The surface this nanobody covers, on a polymerase nucleotidyl transferase domain-containing protein from the Patescibacteria group, spans a helical face, neighbouring strands and loops, mixing charged and aromatic side chains. Every structure and outcome here comes from computation, with no binding measured.

Target: MGKIRTIKIIKKYAEKLKKEKFPFSSVYFFGSRVKGTNHKDSDIDVAVISSKFKNHFGKNSLKLWELRRDIDYRIEPHGFTEKDFANNADPFAYEIRKTGIKVA

Starting nanobody: QVQLQESGGGLVQAGGSLRLSCAASGSISSIRAAGWYRQAPGKQRELVAVIGRVGTSYADSVKGRFTISRDNAKNTVYLQMDSLRPEDTAVYYCNAEFRGDPDKEYWGQGTQVTVSS

Predicted structure:
């Protein structure tokens, strides 16, 4: 699956989040499908940056997992607050900012 | 053809531990994602833990006490439940999705966990 098709899937996921009153400041596409090291069945790694993760992180993280199912269940979502995503001491957030594609 | 079988439930005192297993059998590919749901009497079924390729997520009520894990060689998913509380009493169901079977999820029949005070 090419990057263009993957980005379309992620944009649909972002629209689903909006419809379900899950606000976000940004959505990033990252991981093997961005790097071109992916297998056909590889997950679609998605970071969702949202103030909703300031409170009830677990509930909101699980909501991301629930909302992917009618879009594409290869989506593997990862939630961040804006603060945690901007934190250069977090190697995971740093990697996403460095190598990812902002799609929403 | 694909069947999920939960095991490891039972009766335990508050503060105790249980380990649930969910073994997949049949003609299956690798697990894409799996989760544990629970349903207490008179309540709606709720998702308590999920595991993908690398990510895990937990309901706030179980975070720090429950650990979801997987053994890909055995196509088995686990839920280690520590520091159990009476409010954890429920039927626990595993759910899984497989890479070679898109758009389909599978459910086990459930295993009872009862935590006495």
């Amino acid at each position: 699956m090419g990057k263009i098709r993957t980005i379309k899937i992620i944009k649909k996921y972002a629209e689903k989040l909006k419809k379900e009153k899950f606000p976000f400041s940004s959505v990033y596409f990252f991981g093997s499908r961005v790097k071109g090291t992916n297998h056909k069945d590889s997950d679609i790694d998605v970071a969702v940056i949202s103030s909703k993760f300031k409170n009830h992180f677990g509930k909101n993280s699980l909501k991301l997992w629930e909302l992917r199912r009618d879009i594409d269940y290869r989506i593997e979502p990862h939630g961040f607050t804006e603060k945690d995503f901007a934190n250069n001491a977090d190697p995971f957030a740093y990697e996403i900012r460095k190598t990812g594609i902002k799609v929403a | 053809q694909v069947q999920l079988q939960e095991s490891g439930g039972g009766l335990v005192q508050a503060g105790g531990s249980l380990r649930l297993s969910c073994a997949a059998s049949g003609s299956i590919s690798s697990i894409r994602a799996a989760g544990w749901y629970r349903q207490a009497p008179g309540k709606q079924r709720e998702l308590v833990a999920v595991i993908g390729r690398v990510g895990t997520s937990y309901a706030d009520s179980v975070k720090g006490r429950f650990t979801i894990s997987r053994d890909n060689a055995k196509n088995t998913v686990y839920l280690q439940m520590d520091s159990l509380r009476p409010e954890d009493t429920a039927v626990y169901y595993c759910n899984a999705e497989f890479r070679g079977d898109p758009d389909k999820e599978y459910w086990g029949q459930g295993t009872q966990v009862t935590v006495s005070s």

Numbering runs sequentially along each chain, not by an antibody scheme. Each round mutates the parent, the best design so far, and is compared with it. Mutated residues are always the binder's, and the residues they touch are the target's.

Round 1. What does Gly52Asp + Ser57Thr do? In CDR2, Gly52 grazes Trp65 and Glu76, while Ser57 hydrogen-bonds to Ser61 and Trp65 and rests on Leu62.

Result: The modelled interface deteriorates sharply, and the variant cannot be placed reliably. Aspartate may be repelled by Glu76, though threonine could share the blame.

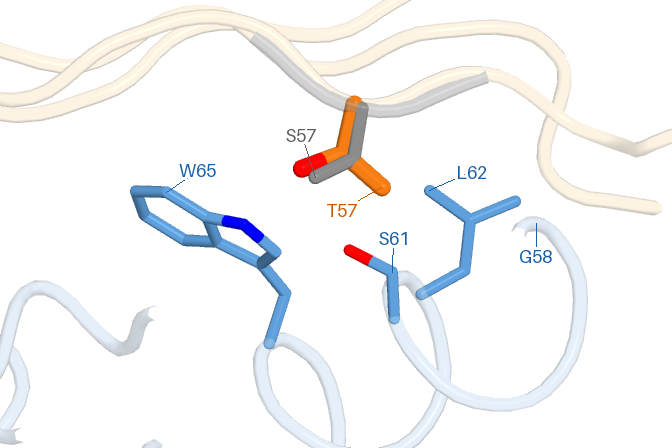
Ser57Thr, overlaid on the parent's pose near target Ser61, Leu62 and Trp65, with the old side chain gray, the new orange and target residues blue. The close-ups each come from a single predicted structure, whose polar contacts are dashed; the text counts only contacts that most of the models share.

Round 2. How does Ala33Asp + Val54Phe fare? Ala33 in CDR1 brushes Trp65 and Arg68; the backbone of Val54 in CDR2 hydrogen-bonds to Glu76.

Result: This is expected to be a much weaker binder, with no dependable binding geometry. Burying a charge against tryptophan may be costly, or phenylalanine may not fit.

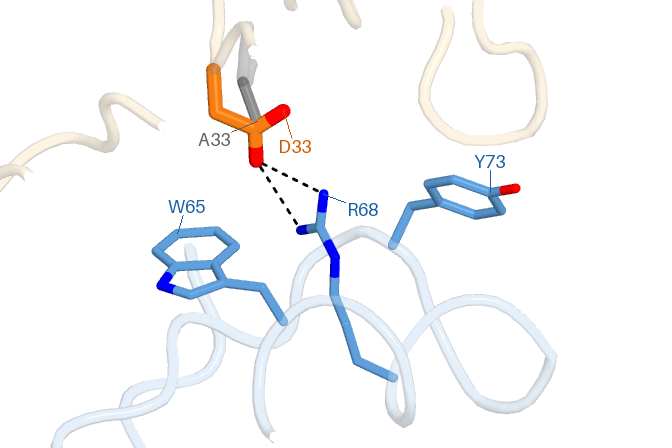
Ala33Asp near target Trp65, Arg68 and Tyr73.

Round 3. What follows from Asn95Ala? Asn95 in CDR3 only just reaches Arg69.

Result: The modelled interface deteriorates. Alanine makes no lasting contact, but so small a loss hardly explains the outcome.

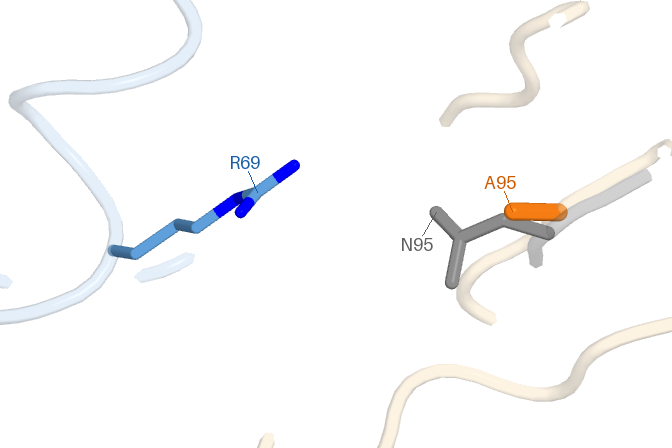
Asn95Ala near target Arg69.

Round 4. What about Val54Arg + Asp103Pro? Val54 bonds to Glu76 through its backbone, and Asp103 in CDR3 grazes Tyr73.

Result: The variant is expected to be a stronger binder and becomes the parent. Arg54 keeps the backbone bond and lies against His78 and Phe92, while Pro103 finds no consistent partner. The binder's Asp101 gains a salt bridge to Lys40, and its Glu105 a hydrogen bond to Tyr73. Arginine's reach may help, but either mutation could be responsible.

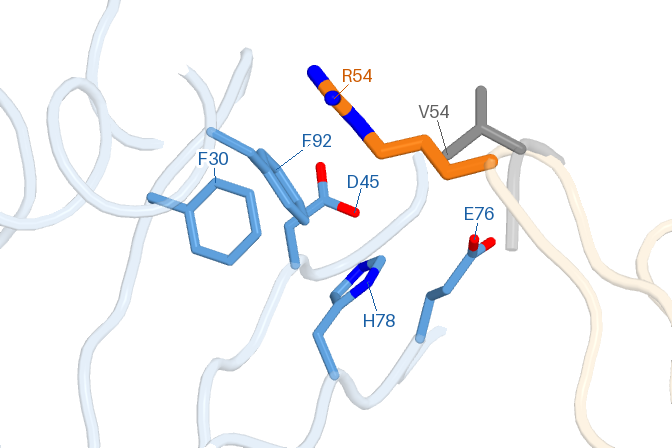
Val54Arg near target Asp45, Glu76, His78 and Phe92.

Round 5. What does Ala33Thr change? Ala33 sits at the edge of contact with Trp65 and Arg68.

Result: The modelled interface improves, and the mutation is carried forward. Thr33 settles against Trp65, probably filling space that alanine leaves empty.

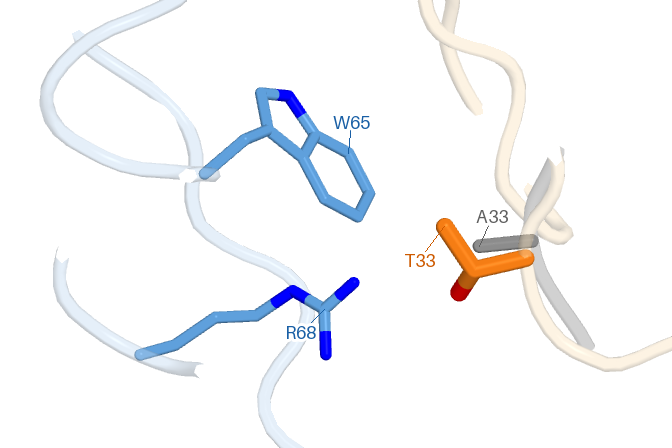
Ala33Thr near target Trp65 and Arg68.

Round 6. How does Arg32Ser + Val50Ile fare? Arg32 in CDR1 forms salt bridges with Asp41 and Asp43, bonds to the Asp41 backbone and leans on Tyr73 and Arg74. Val50 in CDR2 contacts Leu62 and Trp65.

Result: A far weaker binder is expected. Ser32 retains only Tyr73, while Ile50 keeps valine's partners. The binder's Thr33 gains a bond to Arg68, and its Arg54 leaves His78. Losing the charge pairing is the likelier cause, though isoleucine may also crowd the site.

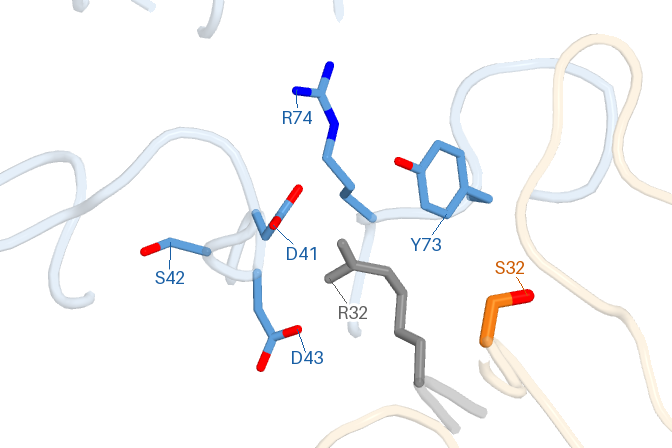
Arg32Ser near target Asp41, Asp43, Tyr73 and Arg74.

Round 7. What comes of Arg32Ala + Arg53Lys? Arg32 holds Asp41 and Asp43. Arg53 in CDR2 forms salt bridges with Asp43 and Asp45 and a backbone bond to Glu76.

Result: The modelled interface deteriorates. Ala32 touches only Tyr73. Lys53 keeps the Glu76 bond, contacts Asp43 and bonds to the Asp41 backbone, but forms no salt bridge. Both mutations give up charge pairing, so either could matter.

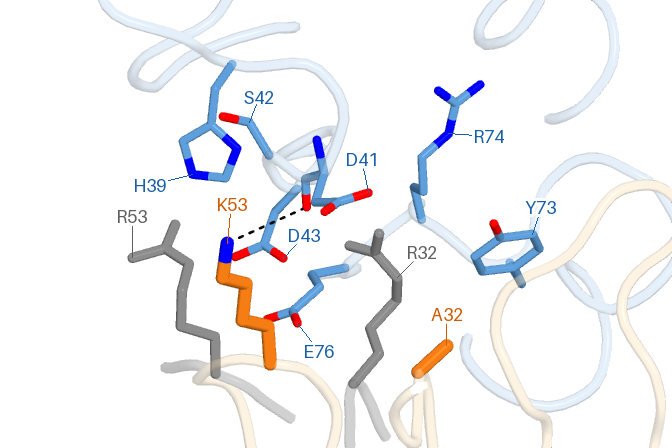
Arg32Ala + Arg53Lys near target Asp41, Asp43, Tyr73 and Glu76.

Round 8. What does Gly55Asp + Arg99Gly do? Gly55 in CDR2 makes a backbone bond to Glu76; in this parent, Arg99 in CDR3 only skims Asp41 and Asp43.

Result: The design is expected to bind much more weakly. Asp55 keeps the backbone bond and adds a hydrogen bond to His78, but brings negative charge close to Glu76. Gly99 hardly reaches Asp41. Repulsion and the loss of a positive charge near the aspartates may both contribute.

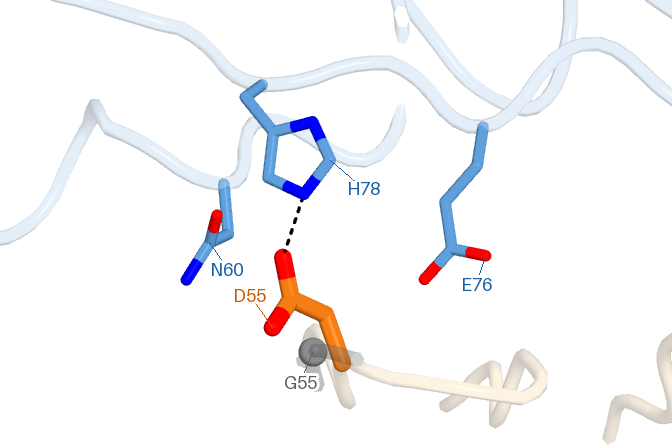
Gly55Asp near target Glu76 and His78.

Round 9. What about Pro103Ser + Glu105Ser? In this parent's CDR3, Pro103 rests on Tyr73 and Glu105 forms a salt bridge with Arg69.

Result: The modelled interface is about as good, and the parent stays. Both serines make only glancing contact, suggesting that the original interactions contribute little.

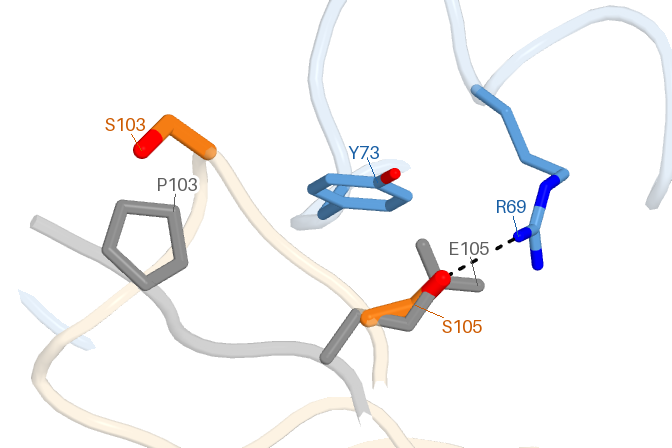
Pro103Ser + Glu105Ser near target Arg69 and Tyr73.

Round 10. What follows from Gly55Arg? Gly55 offers just its backbone bond to Glu76.

Result: Expected binding is essentially unchanged, so glycine remains. Arg55 lies against His78 and hydrogen-bonds to it, but the Glu76 bond goes, and the binder's Arg54 loses its Glu76 bond and His78 contact. Gains and losses seem to cancel.

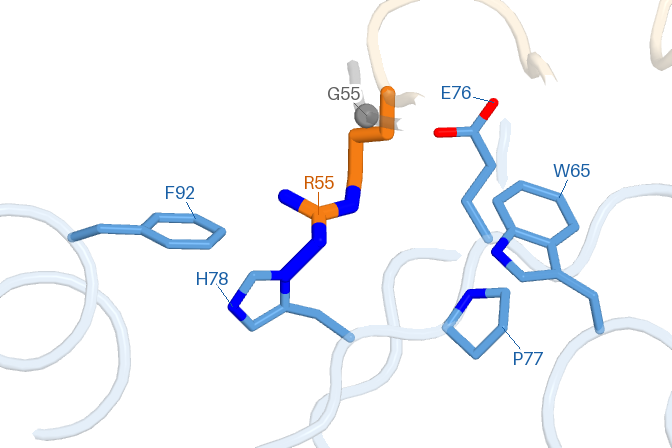
Gly55Arg near target Glu76, His78 and Phe92.

Round 11. How does Arg32Pro + Arg99Ser fare? Arg32 pairs with Asp41 and Asp43, which Arg99 merely brushes.

Result: This variant is expected to be a weaker binder. Pro32 has no persistent partner, and Ser99 touches Arg74. Stripping positive charge from beside the acidic loop is again a plausible cause, though proline may also distort CDR1.

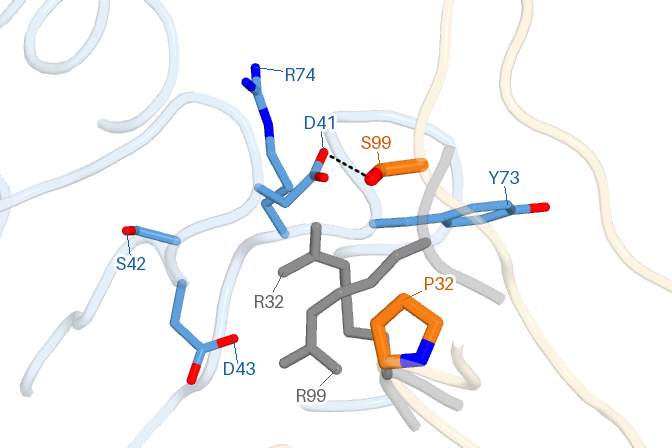
Arg32Pro + Arg99Ser near target Asp41, Asp43 and Arg74.

Round 12. What does Thr33Val change? Thr33 rests against Trp65.

Result: The modelled interface holds level, and threonine stays. Val33 contacts Trp65 and Arg68. The side chains are similar in shape, so filling the space seems to matter more than the hydroxyl.

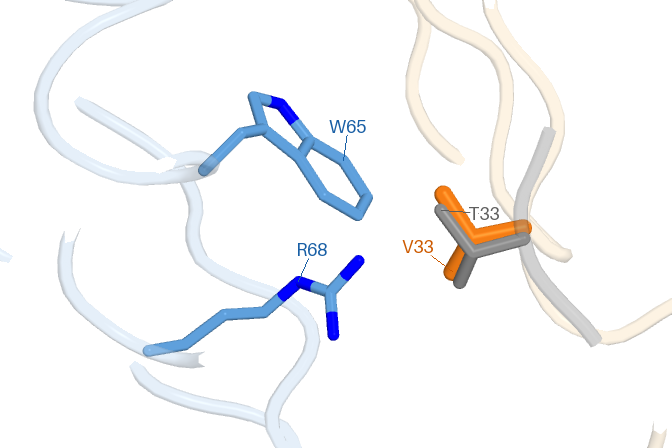
Thr33Val near target Trp65 and Arg68.

Round 13. What comes of Gly52Trp + Arg53Asn? Gly52 grazes Trp65 and Glu76; Arg53 pairs with Asp43 and Asp45 and bonds to Glu76 through its backbone.

Result: The modelled interface deteriorates greatly. Trp52 contacts Trp65 and hydrogen-bonds to Glu76, but Asn53 loses the salt bridges. The backbone bonds from binder positions 53 to 55 to Glu76 disappear, although Arg54 gains a salt bridge there. The bulky ring may displace CDR2, compounding the lost charge.

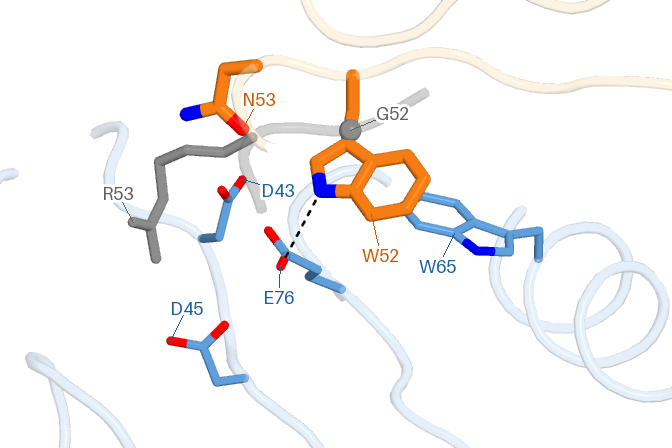
Gly52Trp + Arg53Asn near target Asp43, Asp45, Trp65 and Glu76.

Round 14. What about Ser57Gly + Asn95Leu? Ser57 bonds to Ser61 and Trp65 and touches Leu62; Asn95 skims Arg69.

Result: A weaker binder is expected. Gly57 loses the hydrogen bonds, and Leu95 remains at the fringe of Arg69. The missing hydroxyl is a likely cost, but round 3 shows that replacing Asn95 can hurt by itself.

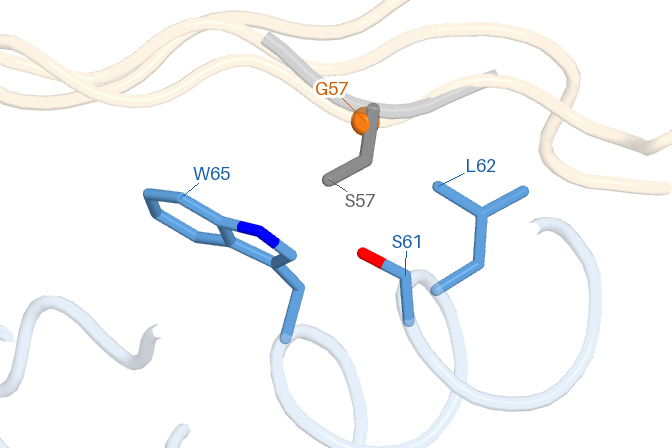
Ser57Gly near target Ser61, Leu62 and Trp65.

Round 15. What does Glu97Val do? Glu97 in CDR3 forms salt bridges with Arg68 and Arg69.

Result: The modelled interface improves, making this the new parent. Val97 sits against Tyr73. The binder's Thr33 now bonds to Arg68 and its Gly100 backbone to Asp41, while its Gly55 loses the Glu76 bond and its Ser57 lets go of Ser61 and Leu62. Salt bridges must repay the cost of shedding water, and a nonpolar contact may be worth more here.

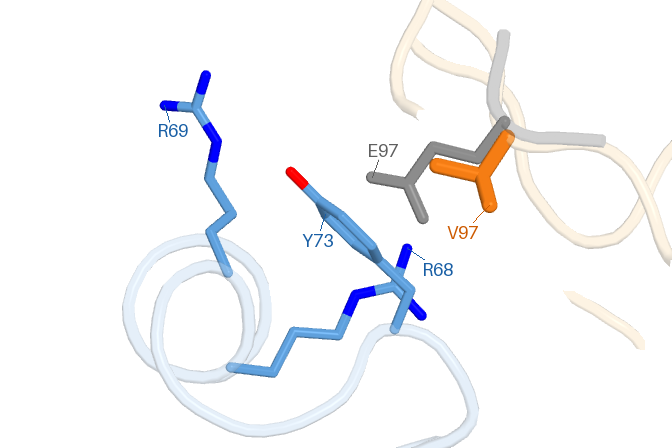
Glu97Val near target Arg68, Arg69 and Tyr73.

Round 16. How does Val50Ser + Arg99Leu fare? Val50 contacts Leu62 and Trp65. Arg99 now forms a salt bridge with Asp43 and bonds to the Asp41 backbone.

Result: The design is expected to be a weaker binder. Ser50 bonds to Trp65 but loses Leu62, and the binder's Ser57 loses its Trp65 bond. Leu99 simply rests on Asp41. A polar group on a greasy patch and a greasy group by an acidic loop could each be costly.

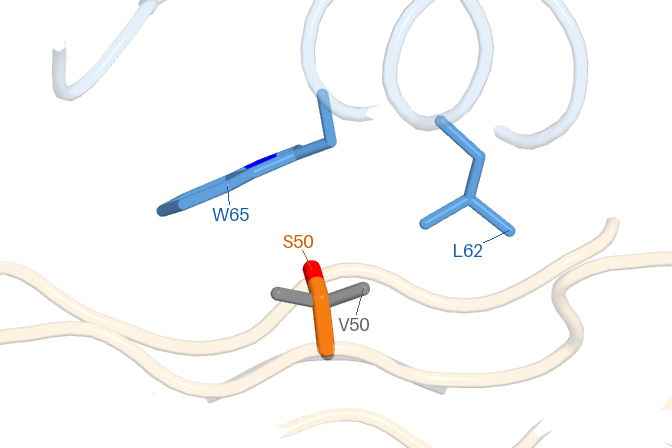
Val50Ser near target Leu62 and Trp65.

Round 17. What follows from Arg54Trp? Arg54 now forms a salt bridge with Asp45, besides its Glu76 backbone bond and contacts with His78 and Phe92.

Result: The modelled interface deteriorates. Trp54 keeps Glu76 and His78 but loses Phe92, and only hydrogen-bonds to Asp45. The site appears to prefer a long, flexible, positive side chain to a rigid ring.

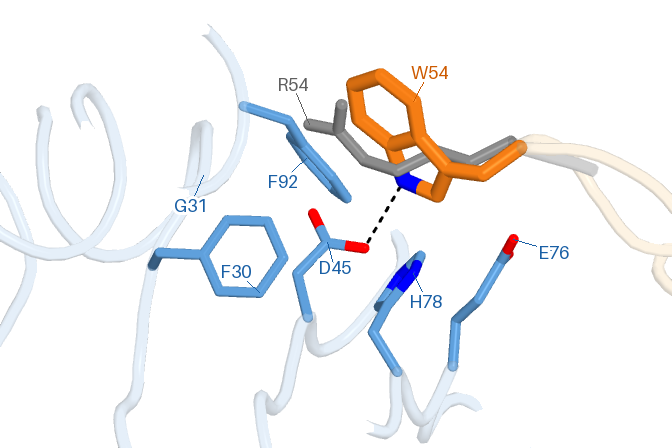
Arg54Trp near target Asp45, Glu76, His78 and Phe92.

The best design is that of round 15, carrying Ala33Thr + Val54Arg + Glu97Val + Asp103Pro. It is expected to be a far stronger binder than the start, and its interface is predicted with confidence.

Final nanobody: QVQLQESGGGLVQAGGSLRLSCAASGSISSIRTAGWYRQAPGKQRELVAVIGRRGTSYADSVKGRFTISRDNAKNTVYLQMDSLRPEDTAVYYCNAVFRGDPPKEYWGQGTQVTVSS

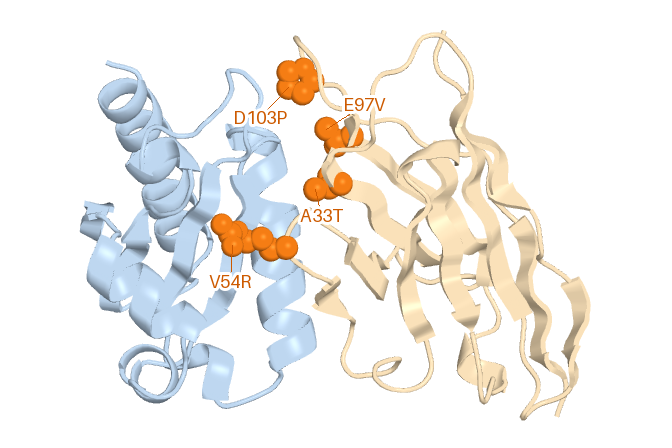
The final complex, with the target pale blue, the binder pale orange and side chains that differ from the start as orange spheres.

The predictions favor positive charge facing the target's Asp41, Asp43 and Asp45, supplied by arginines at binder positions 32, 53, 54 and 99, though only position 54 is tested alone. They also favor keeping the CDR2 backbone bonded to the target's Glu76.

Against the target's Trp65 and Tyr73, compact uncharged side chains do well: threonine or valine at binder position 33, and valine at 97. The binder's Val50 and Ser57 complete the contact with Trp65, and its Asn95 is worth keeping for unclear reasons. Framework Leu47 and Asp60 also touch the target but go untested, while binder positions 103 and 105 appear tolerant.

The predictions argue against removing those arginines, placing acids near the target's Glu76, or putting large rings at binder positions 52 and 54, although much of that evidence comes from paired mutations.